A binder at this site must cover exposed hydrophobic side chains while also accommodating the positive charges and backbone polar groups around them. The target is a bacterial HicA family toxin from a type II toxin-antitoxin system.

Target sequence: MSSLPSVSGMDAIRAFAAHGFELDRVTGSHHILKKDGHAYLLSVPVHGNQSLKSGTLRGLIRASGLTVDQFREALG

Starting minibinder, 92 residues: MKEELLQLIRELRRLASSLYSSGSSSSASAIDSFLDKLFDLIDEAIDIADQRGNSDKIDEFIKIFQRVMRDPRSIREVDQALDALEEFFRSV

Backbone model:
Amino acid sequence: MSSLPSVSGMDAIRAFAAHGFELDRVTGSHHILKKDGHAYLLSVPVHGNQSLKSGTLRGLIRASGLTVDQFREALG
Amino acid sequence: MKEELLQLIRELRRLASSLYSSGSSSSASAIDSFLDKLFDLIDEAIDIADQRGNSDKIDEFIKIFQRVMRDPRSIREVDQALDALEEFFRSV
């Protein structure tokens, strides 16, 4: 059973960076990440320390190809 | 609310018409500001789909985001995204 952690957008960006996702573009509040060899970009909304909505985080993890456990481990 | 989301879609259609019209020399910052608002709506759609356990819709909106970012100056991709958002928000 993998429950989603409660994390900010910047926390999520750090976790994705541990898996090779790098900042590609910022469109205001959305940080767009890309990873060499991975087909999907990630759109991470950043609003200070506000936690991501669970649906937003689940969608990001799905697009990243990570499991929830891999994402959690990357949070450190 | 649904009404607020549909009004935002109408506003984004007007902005898209202005920014993506023929002879457009719209700045990168104007396009980014528009995309930021569009991505807010995509985020909302994914959250609603998640709340309803609709993983197919989550996947659909993830792919719509990809198509828009693949060609962010394409009025066709933007219009298709807005159409999908409107249809989804009217259905909820």
């Amino acid at each position: 059973m993998s429950s989603l952690p409660s994390v900010s957008g910047m926390d999520a960006i750090r976790a994705f960076a541990a898996h090779g996702f790098e900042l590609d573009r910022v469109t205001g509040s959305h940080h767009i990440l890309k990873k060499d060899g991975h087909a999907y970009l990630l759109s991470v909304p950043v609003h200070g320390n506000q936690s991501l909505k669970s649906g937003t985080l689940r969608g990001l993890i799905r697009a990243s190809g990570l499991t929830v456990d891999q994402f959690r481990e990357a949070l450190g | 609310m649904k009404e607020e989301l549909l009004q935002l879609i109408r506003e984004l259609r007007r902005l898209a018409s202005s920014l993506y019209s023929s002879g457009s020399s719209s700045s990168a910052s104007a396009i980014d500001s528009f995309l930021d608002k569009l991505f807010d709506l995509i985020d909302e759609a994914i959250d609603i789909a998640d709340q309803r356990g609709n993983s197919d819709k989550i996947d659909e909106f993830i792919k719509i985001f990809q198509r828009v970012m693949r060609d962010p100056r394409s009025i066709r991709e933007v219009d298709q995204a807005l159409d999908a958002l409107e249809e989804f928000f009217r259905s909820v």

All structures and binding changes here are computed predictions, with no laboratory measurement behind them.

The binder's acidic helix 2 runs from target Arg25 and the loop before His30 to target Lys53, Gly55, Thr56 and Arg58. Its helix 3 covers target Ile32, Tyr40, Leu41 and Arg62. Each trial mutates the reference, meaning the best design so far, which is initially the starting sequence.

## Trial 1: D50F

The D50F substitution is roughly neutral for predicted affinity. On binder helix 2, Asp50 lies against target Gly55 and forms a salt bridge with Arg58. Phenylalanine gives up the charge pair but touches target Leu4, Ser54, Gly55 and Arg58, so broader packing may compensate. The distant bridge from binder Asp32 to target Arg25 also disappears. The reference is unchanged.

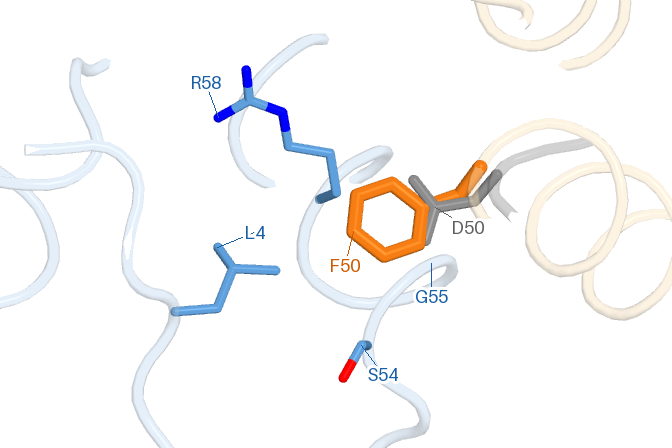
D50F, with the old side chain in gray, the new one in orange, and target Leu4, Ser54, Gly55 and Arg58 in blue. The close-ups each come from a single predicted structure, whose polar contacts are dashed; the discussion ignores those that don't recur across predictions.

## Trial 2: F39R+I46M

The binder is changed by F39R+I46M, and a large impairment of predicted binding follows. Phe39 on helix 2 covers target His30 and Ile32, whereas arginine keeps only His30. Binder position 46 stays marginal with either side chain. Replacing an aromatic ring with a positive charge near a basic surface is a plausible cause, though the mutations are not separated.

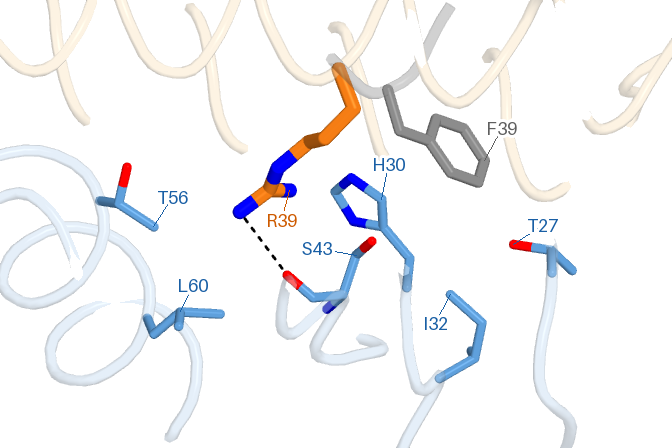
F39R with target Thr27, His30, Ile32, Ser43, Thr56 and Leu60.

## Trial 3: F65M

F65M seems to matter little for modelled binding. Phe65 on helix 3 rests on target Ile32, Leu41 and Ser43, while methionine only grazes Ser43. Binder Met69 picks up packing against target Ser43 and a backbone hydrogen bond to Arg25, which may offset the loss. The mutation is not kept.

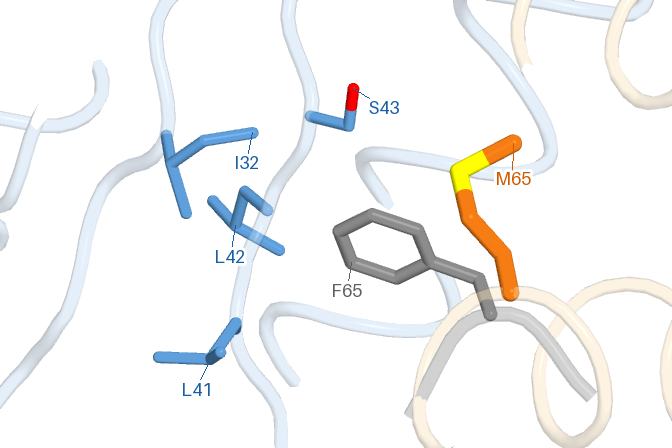
F65M beside target Ile32, Leu41, Leu42 and Ser43.

## Trial 4: D43A+D59S

With D43A+D59S present, the binder's hold is expected to loosen. Alanine removes the hydrogen bond from Asp43 on helix 2 to target His30, and serine reduces the salt bridge between Asp59 on helix 3 and target Arg62 to a hydrogen bond. Binder Asp36 also loses its bond to His30. New bonds to these two target residues from binder Asp40 and Ser55 apparently fall short of compensating.

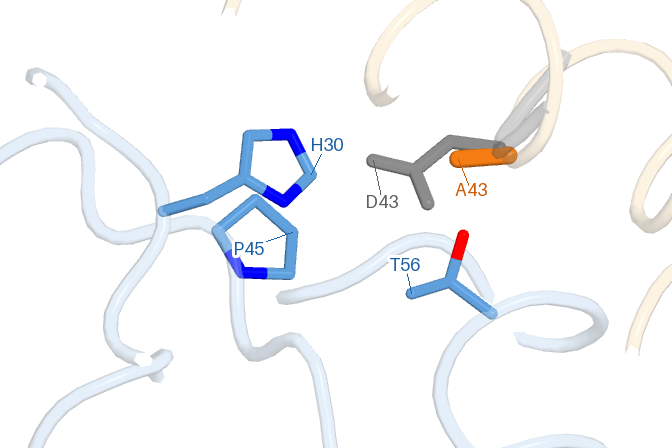
D43A near target His30, Pro45 and Thr56.

## Trial 5: D36T+M69W

Under the D36T+M69W variant, interaction is predicted to be disfavoured. Asp36 on helix 2 hydrogen-bonds to the backbone and side chains of target Ser29 and His30, a stretch that threonine hardly reaches. On helix 3, Trp69 retains methionine's contacts with target Ile32 and Leu41 and adds Arg25 and Thr27. The lost polar network may outweigh that extra surface, or the bulky ring may carry its own cost.

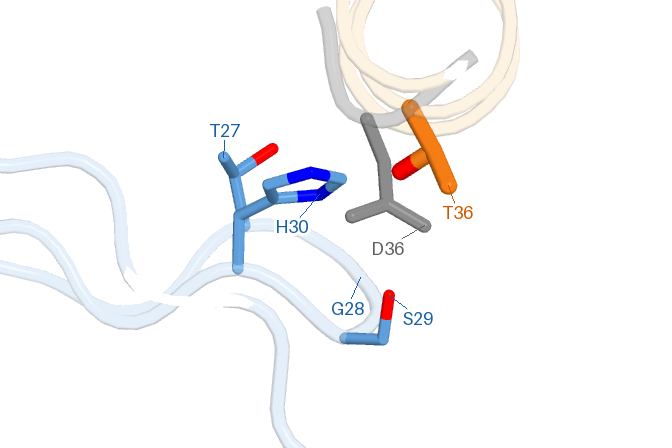
D36T facing target Thr27, Gly28, Ser29 and His30.

## Trial 6: F65E+M69F

Variant F65E+M69F gives a large loss of predicted affinity. Glu65 abandons phenylalanine's packing on target Ile32 and Leu41 and just brushes Ser43, although binder Phe69 covers all three. Since methionine at 65 sheds the same contacts without penalty, the likelier problem is a carboxylate beside a hydrophobic patch. A contribution from M69F remains possible.

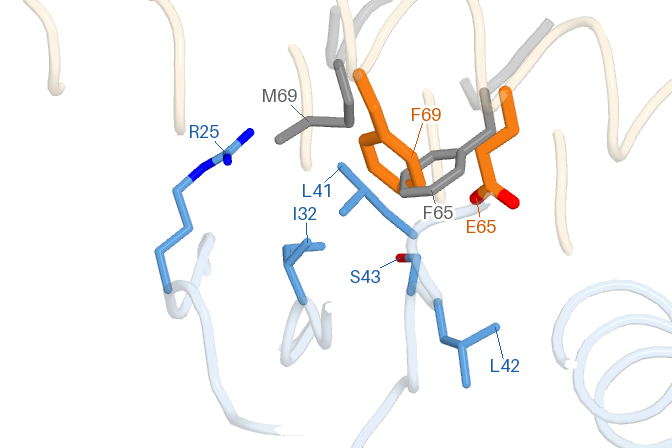
F65E+M69F with target Arg25, Ile32, Leu41, Leu42 and Ser43.

## Trial 7: D43N+S55D

The D43N+S55D substitutions enhance predicted affinity. Asn43 loses aspartate's hydrogen bond to target His30, which now bonds to binder Asp40 and releases Asp36. Position 55 on helix 3 only skims target Arg62 before and after, but its new negative charge could attract that arginine at a distance. Binder Met69 gains contacts with target Arg25 and Ser43, while binder Asp32 loses its salt bridge and Phe65 leaves target Ile32. Neither mutation can be credited alone, and both enter the new reference.

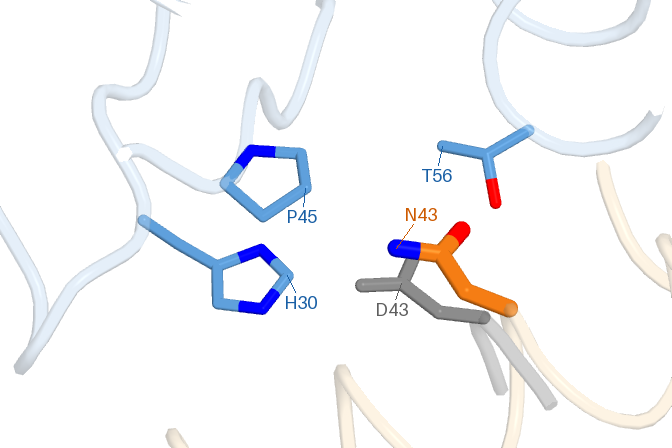
D43N near target His30, Pro45 and Thr56.

## Trial 8: D59S

The new reference is changed by D59S, and computed binding is impaired. The salt bridge from binder Asp59 to target Arg62 again becomes a hydrogen bond. Farther away, binder Leu35 and Phe39 lose contact with target Thr27, while binder Asp32 regains its bridge to Arg25. Aspartate suits this position better than serine, perhaps through its charge, although the distant shifts may also count.

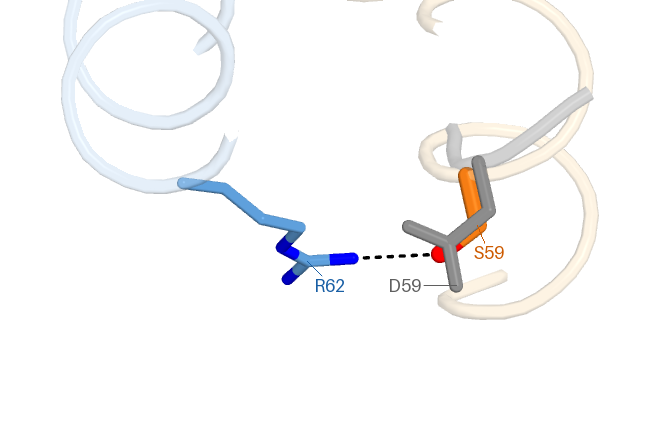
D59S opposite target Arg62.

## Trial 9: Q66S

Q66S seems to hurt modelled binding. Gln66 on helix 3 lies across target Tyr40 and Leu41 and hydrogen-bonds to the Leu41 backbone. Serine preserves that bond and the Tyr40 contact but loses the packing against Leu41. Despite added contacts from binder Ile62, Lys63 and Met69, glutamine's length appears to be worth keeping.

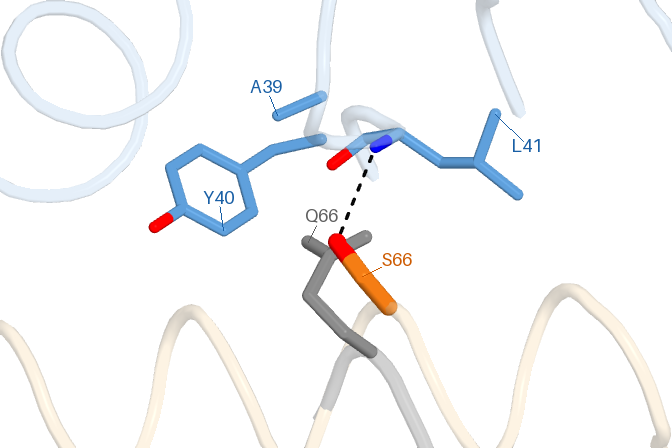
Q66S beside target Ala39, Tyr40 and Leu41.

## Trial 10: I46L+D59G

With I46L+D59G in place, the binder's grip is expected to stay about the same. Leu46, like isoleucine, scarcely meets target Gly55, and binder Gly59 forfeits the bridge to Arg62. Binder Asn43 gains packing on target Thr56, and binder Asp50 a hydrogen bond to Ser54. These may compensate, suggesting that the bridge is dispensable in some settings. The reference stands.

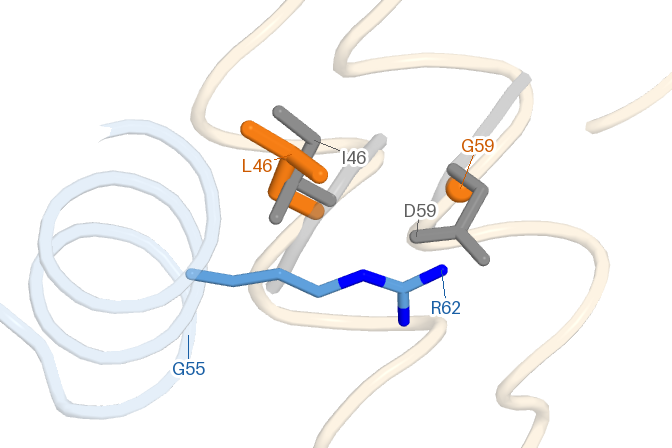
I46L+D59G with target Gly55 and Arg62.

## Trial 11: F39M+D47S

Under F39M+D47S, the predicted interaction is strongly disfavoured. Asp47 on helix 2 touches target Lys53 and hydrogen-bonds to the Gly55 and Thr56 backbone and the Thr56 side chain. A carboxylate suits such a spot at the start of a helix, and serine retains none of these bonds. Met39 also loses phenylalanine's contact with target Thr27, and helix 3 loses some packing on Leu41, so the cost may be shared.

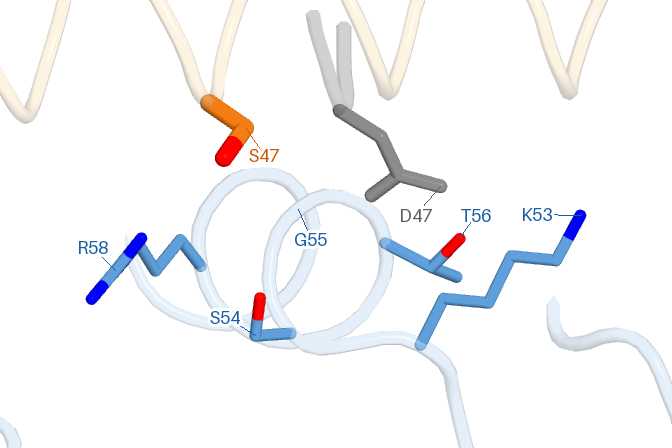
D47S with target Lys53, Ser54, Gly55, Thr56 and Arg58.

## Trial 12: E44Q

Variant E44Q leaves predicted affinity near parity. Glu44 on helix 2 pairs with target Lys53, whereas glutamine finds no lasting partner. The salt bridge seems to contribute little, as is common where water competes for both charges. Glu44 stays in the reference.

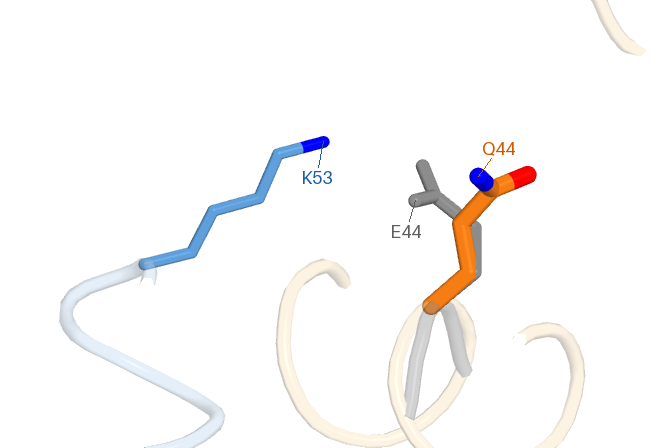
E44Q near target Lys53.

## Trial 13: D59P+P72L

The D59P+P72L substitutions sharply reduce predicted affinity. Pro59 loses the bridge to target Arg62, while binder loop position 72 merely trades a faint contact with target Arg25 for one with Thr27. Because the Gly59 variant tolerates losing that bridge, backbone effects are a reasonable suspicion: proline may distort helix 3, and removing Pro72 may loosen the loop.

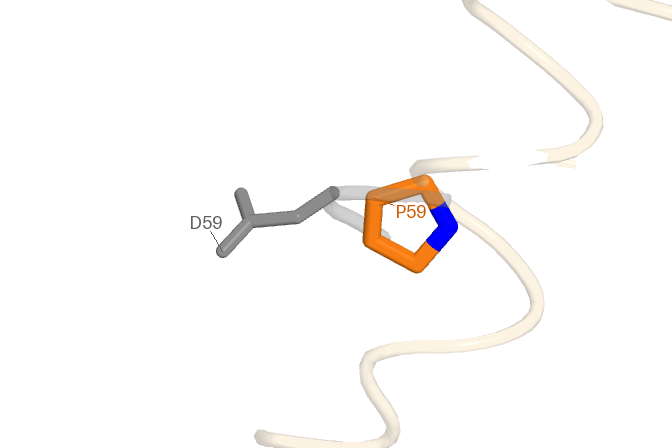
D59P, with the old binder laid onto the new pose and no target residue close enough to draw.

## Trial 14: I58E

The binder is changed by I58E, and severe impairment of computed binding follows. Ile58 on helix 3 only grazes target Arg62. Glutamate forms a salt bridge with it, but binder Ile62 loses its packing on that arginine and binder Arg70 leaves target Leu41. The new pair may not repay the cost of putting another acid near binder Asp55 and Asp59, in place of a hydrophobic residue that could support the fold.

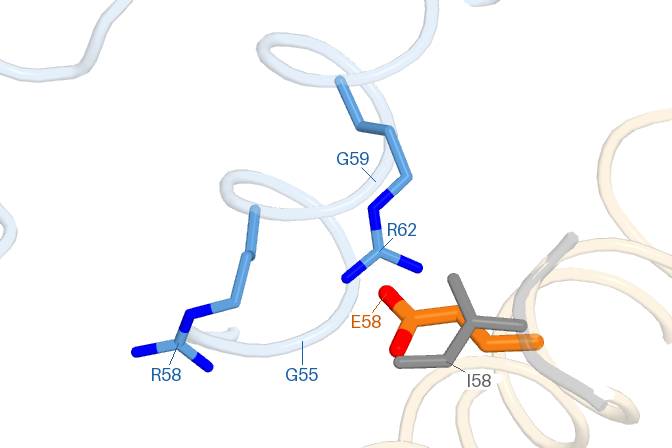
I58E with target Gly55, Arg58, Gly59 and Arg62.

## Trial 15: D32N+D59P

D32N+D59P appears to harm predicted binding. Asn32 on helix 2 touches target Thr27 just as aspartate does, while Pro59 gives up the bridge to Arg62. Binder Leu35 and Phe39 also come away from Thr27. Proline within helix 3 is again a likely liability, though it is not tested alone.

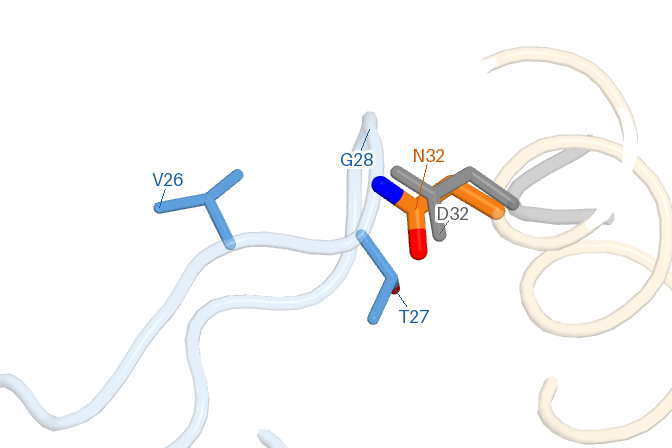
D32N beside target Val26, Thr27 and Gly28.

## Trial 16: D50R+R70K

With D50R+R70K present, the binder's hold is expected to loosen greatly. In the reference, Asp50 pairs with target Arg58, and Arg70 on helix 3 touches target Leu41 and bonds to the Ala39 backbone. The variant cannot be placed reliably on the target, so its contacts are unknown. As uncharged phenylalanine is tolerated at 50, repulsion from Arg58 is a plausible explanation, but R70K may contribute.

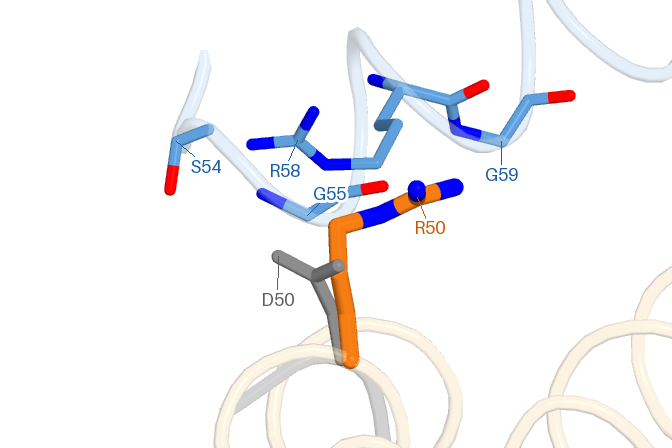
D50R, with the variant laid onto the earlier design's pose, near target Ser54, Gly55, Arg58 and Gly59.

## Trial 17: D40E

Under the D40E variant, the modelled interaction is disfavoured. Asp40 on helix 2 hydrogen-bonds to target His30. The longer glutamate instead lies against His30 and bonds to target His47, while binder Asp36 takes over the His30 bond. The shorter acid may fit better, but the contacts offer no clear explanation.

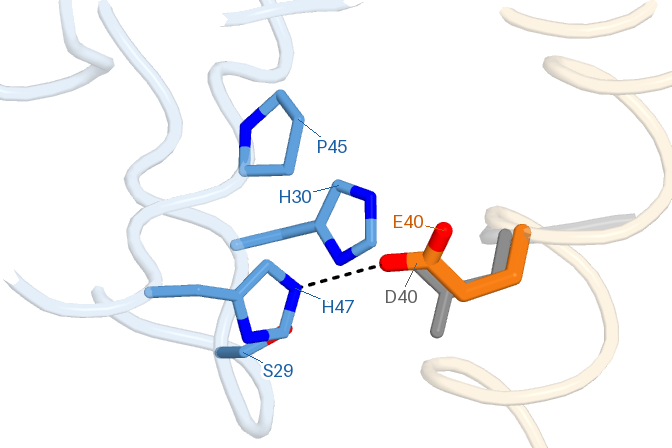
D40E with target Ser29, His30, Pro45 and His47.

## Trial 18: I58M

Variant I58M brings a gain in predicted affinity. Where isoleucine hardly reaches target Arg62, methionine packs against it, with no other contact changes. A flexible, unbranched side chain can probably follow the arginine's hydrocarbon stem while preserving the hydrophobic character that glutamate removes. Met58 joins the reference.

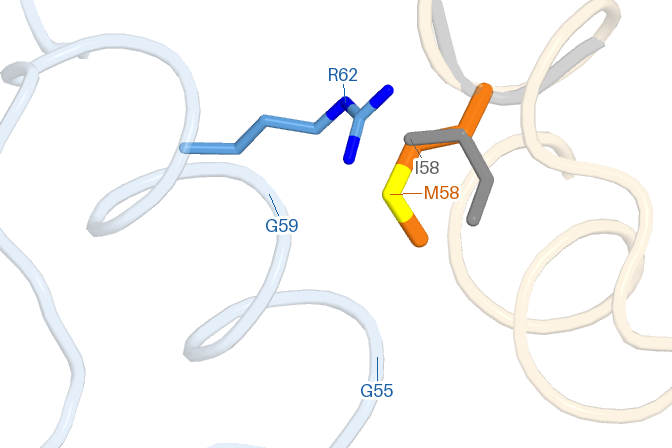
I58M beside target Gly55, Gly59 and Arg62.

## Trial 19: N43F+Q66N

The N43F+Q66N substitutions reduce predicted affinity. Phe43 turns asparagine's slight contacts into packing on target His30, Ser43, Pro45, Thr56 and Leu60. However, binder Leu35 and Phe39 leave target Thr27, and binder Asp47 loses its bond to the Gly55 backbone. Asn66 bonds to the backbone of target Ala39 and Leu41 but, like serine, no longer packs against Leu41. Either a ring that displaces helix 2 or the shorter amide could be responsible.

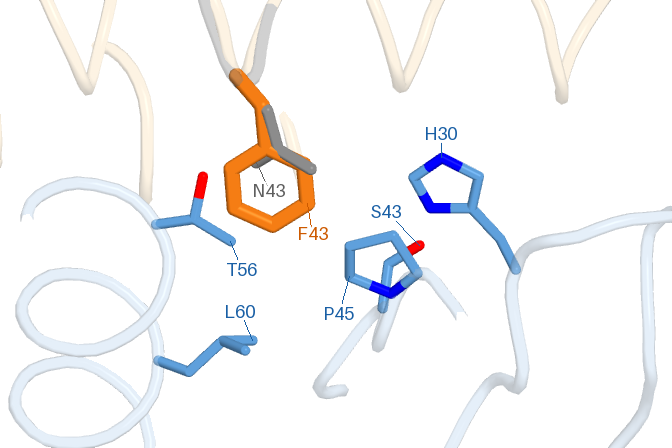
N43F with target His30, Ser43, Pro45, Thr56 and Leu60.

## The resulting design

The best design carries D43N+S55D+I58M, and its predicted binding is far better than that of the start.

Final sequence: MKEELLQLIRELRRLASSLYSSGSSSSASAIDSFLDKLFDLINEAIDIADQRGNDDKMDEFIKIFQRVMRDPRSIREVDQALDALEEFFRSV

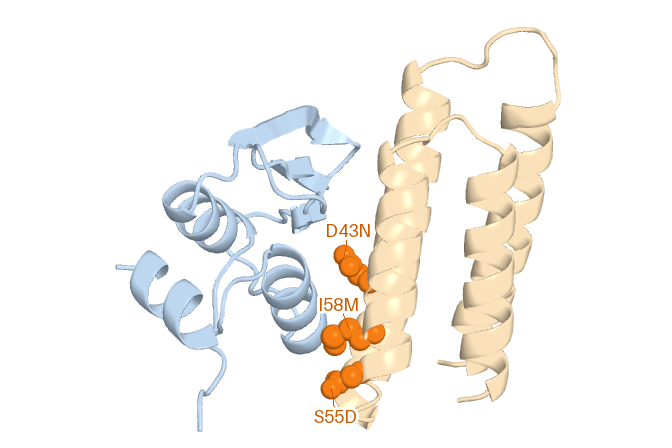
The whole final complex, with the target pale blue, the binder pale orange and the side chains that differ from the start as orange spheres.

## What the target wants

On helix 2, the predictions favour short acids that meet the target's polar groups: Asp36 at Ser29, Asp40 at His30, and Asp47 at Gly55 and Thr56. Binder Leu35 and Phe39 add packing around target Thr27. Evidence for Asp36, Phe39 and Asp47 comes only from paired mutations, as does the benefit of Asn43 with Asp55. The salt bridges of binder Glu44 and Asp50 look more negotiable, since glutamine and phenylalanine, respectively, are tolerated.

On helix 3, the predictions favour surrounding target Arg62 with hydrophobic Met58 and Ile62 and acidic Asp55 and Asp59. The patch at target Ile32, Tyr40 and Leu41 is best served by nonpolar residues at binder positions 65 and 69, and by Gln66, which supplies both packing and a backbone hydrogen bond.

Single mutations argue against glutamate at binder positions 40 and 58 and serine at 59 and 66. Paired ones suggest avoiding arginine at 39 or 50, glutamate at 65 and proline at 59. Although the site is rich in positive charge, the predictions favour acids only in particular places, with the hydrophobic contacts between them preserved.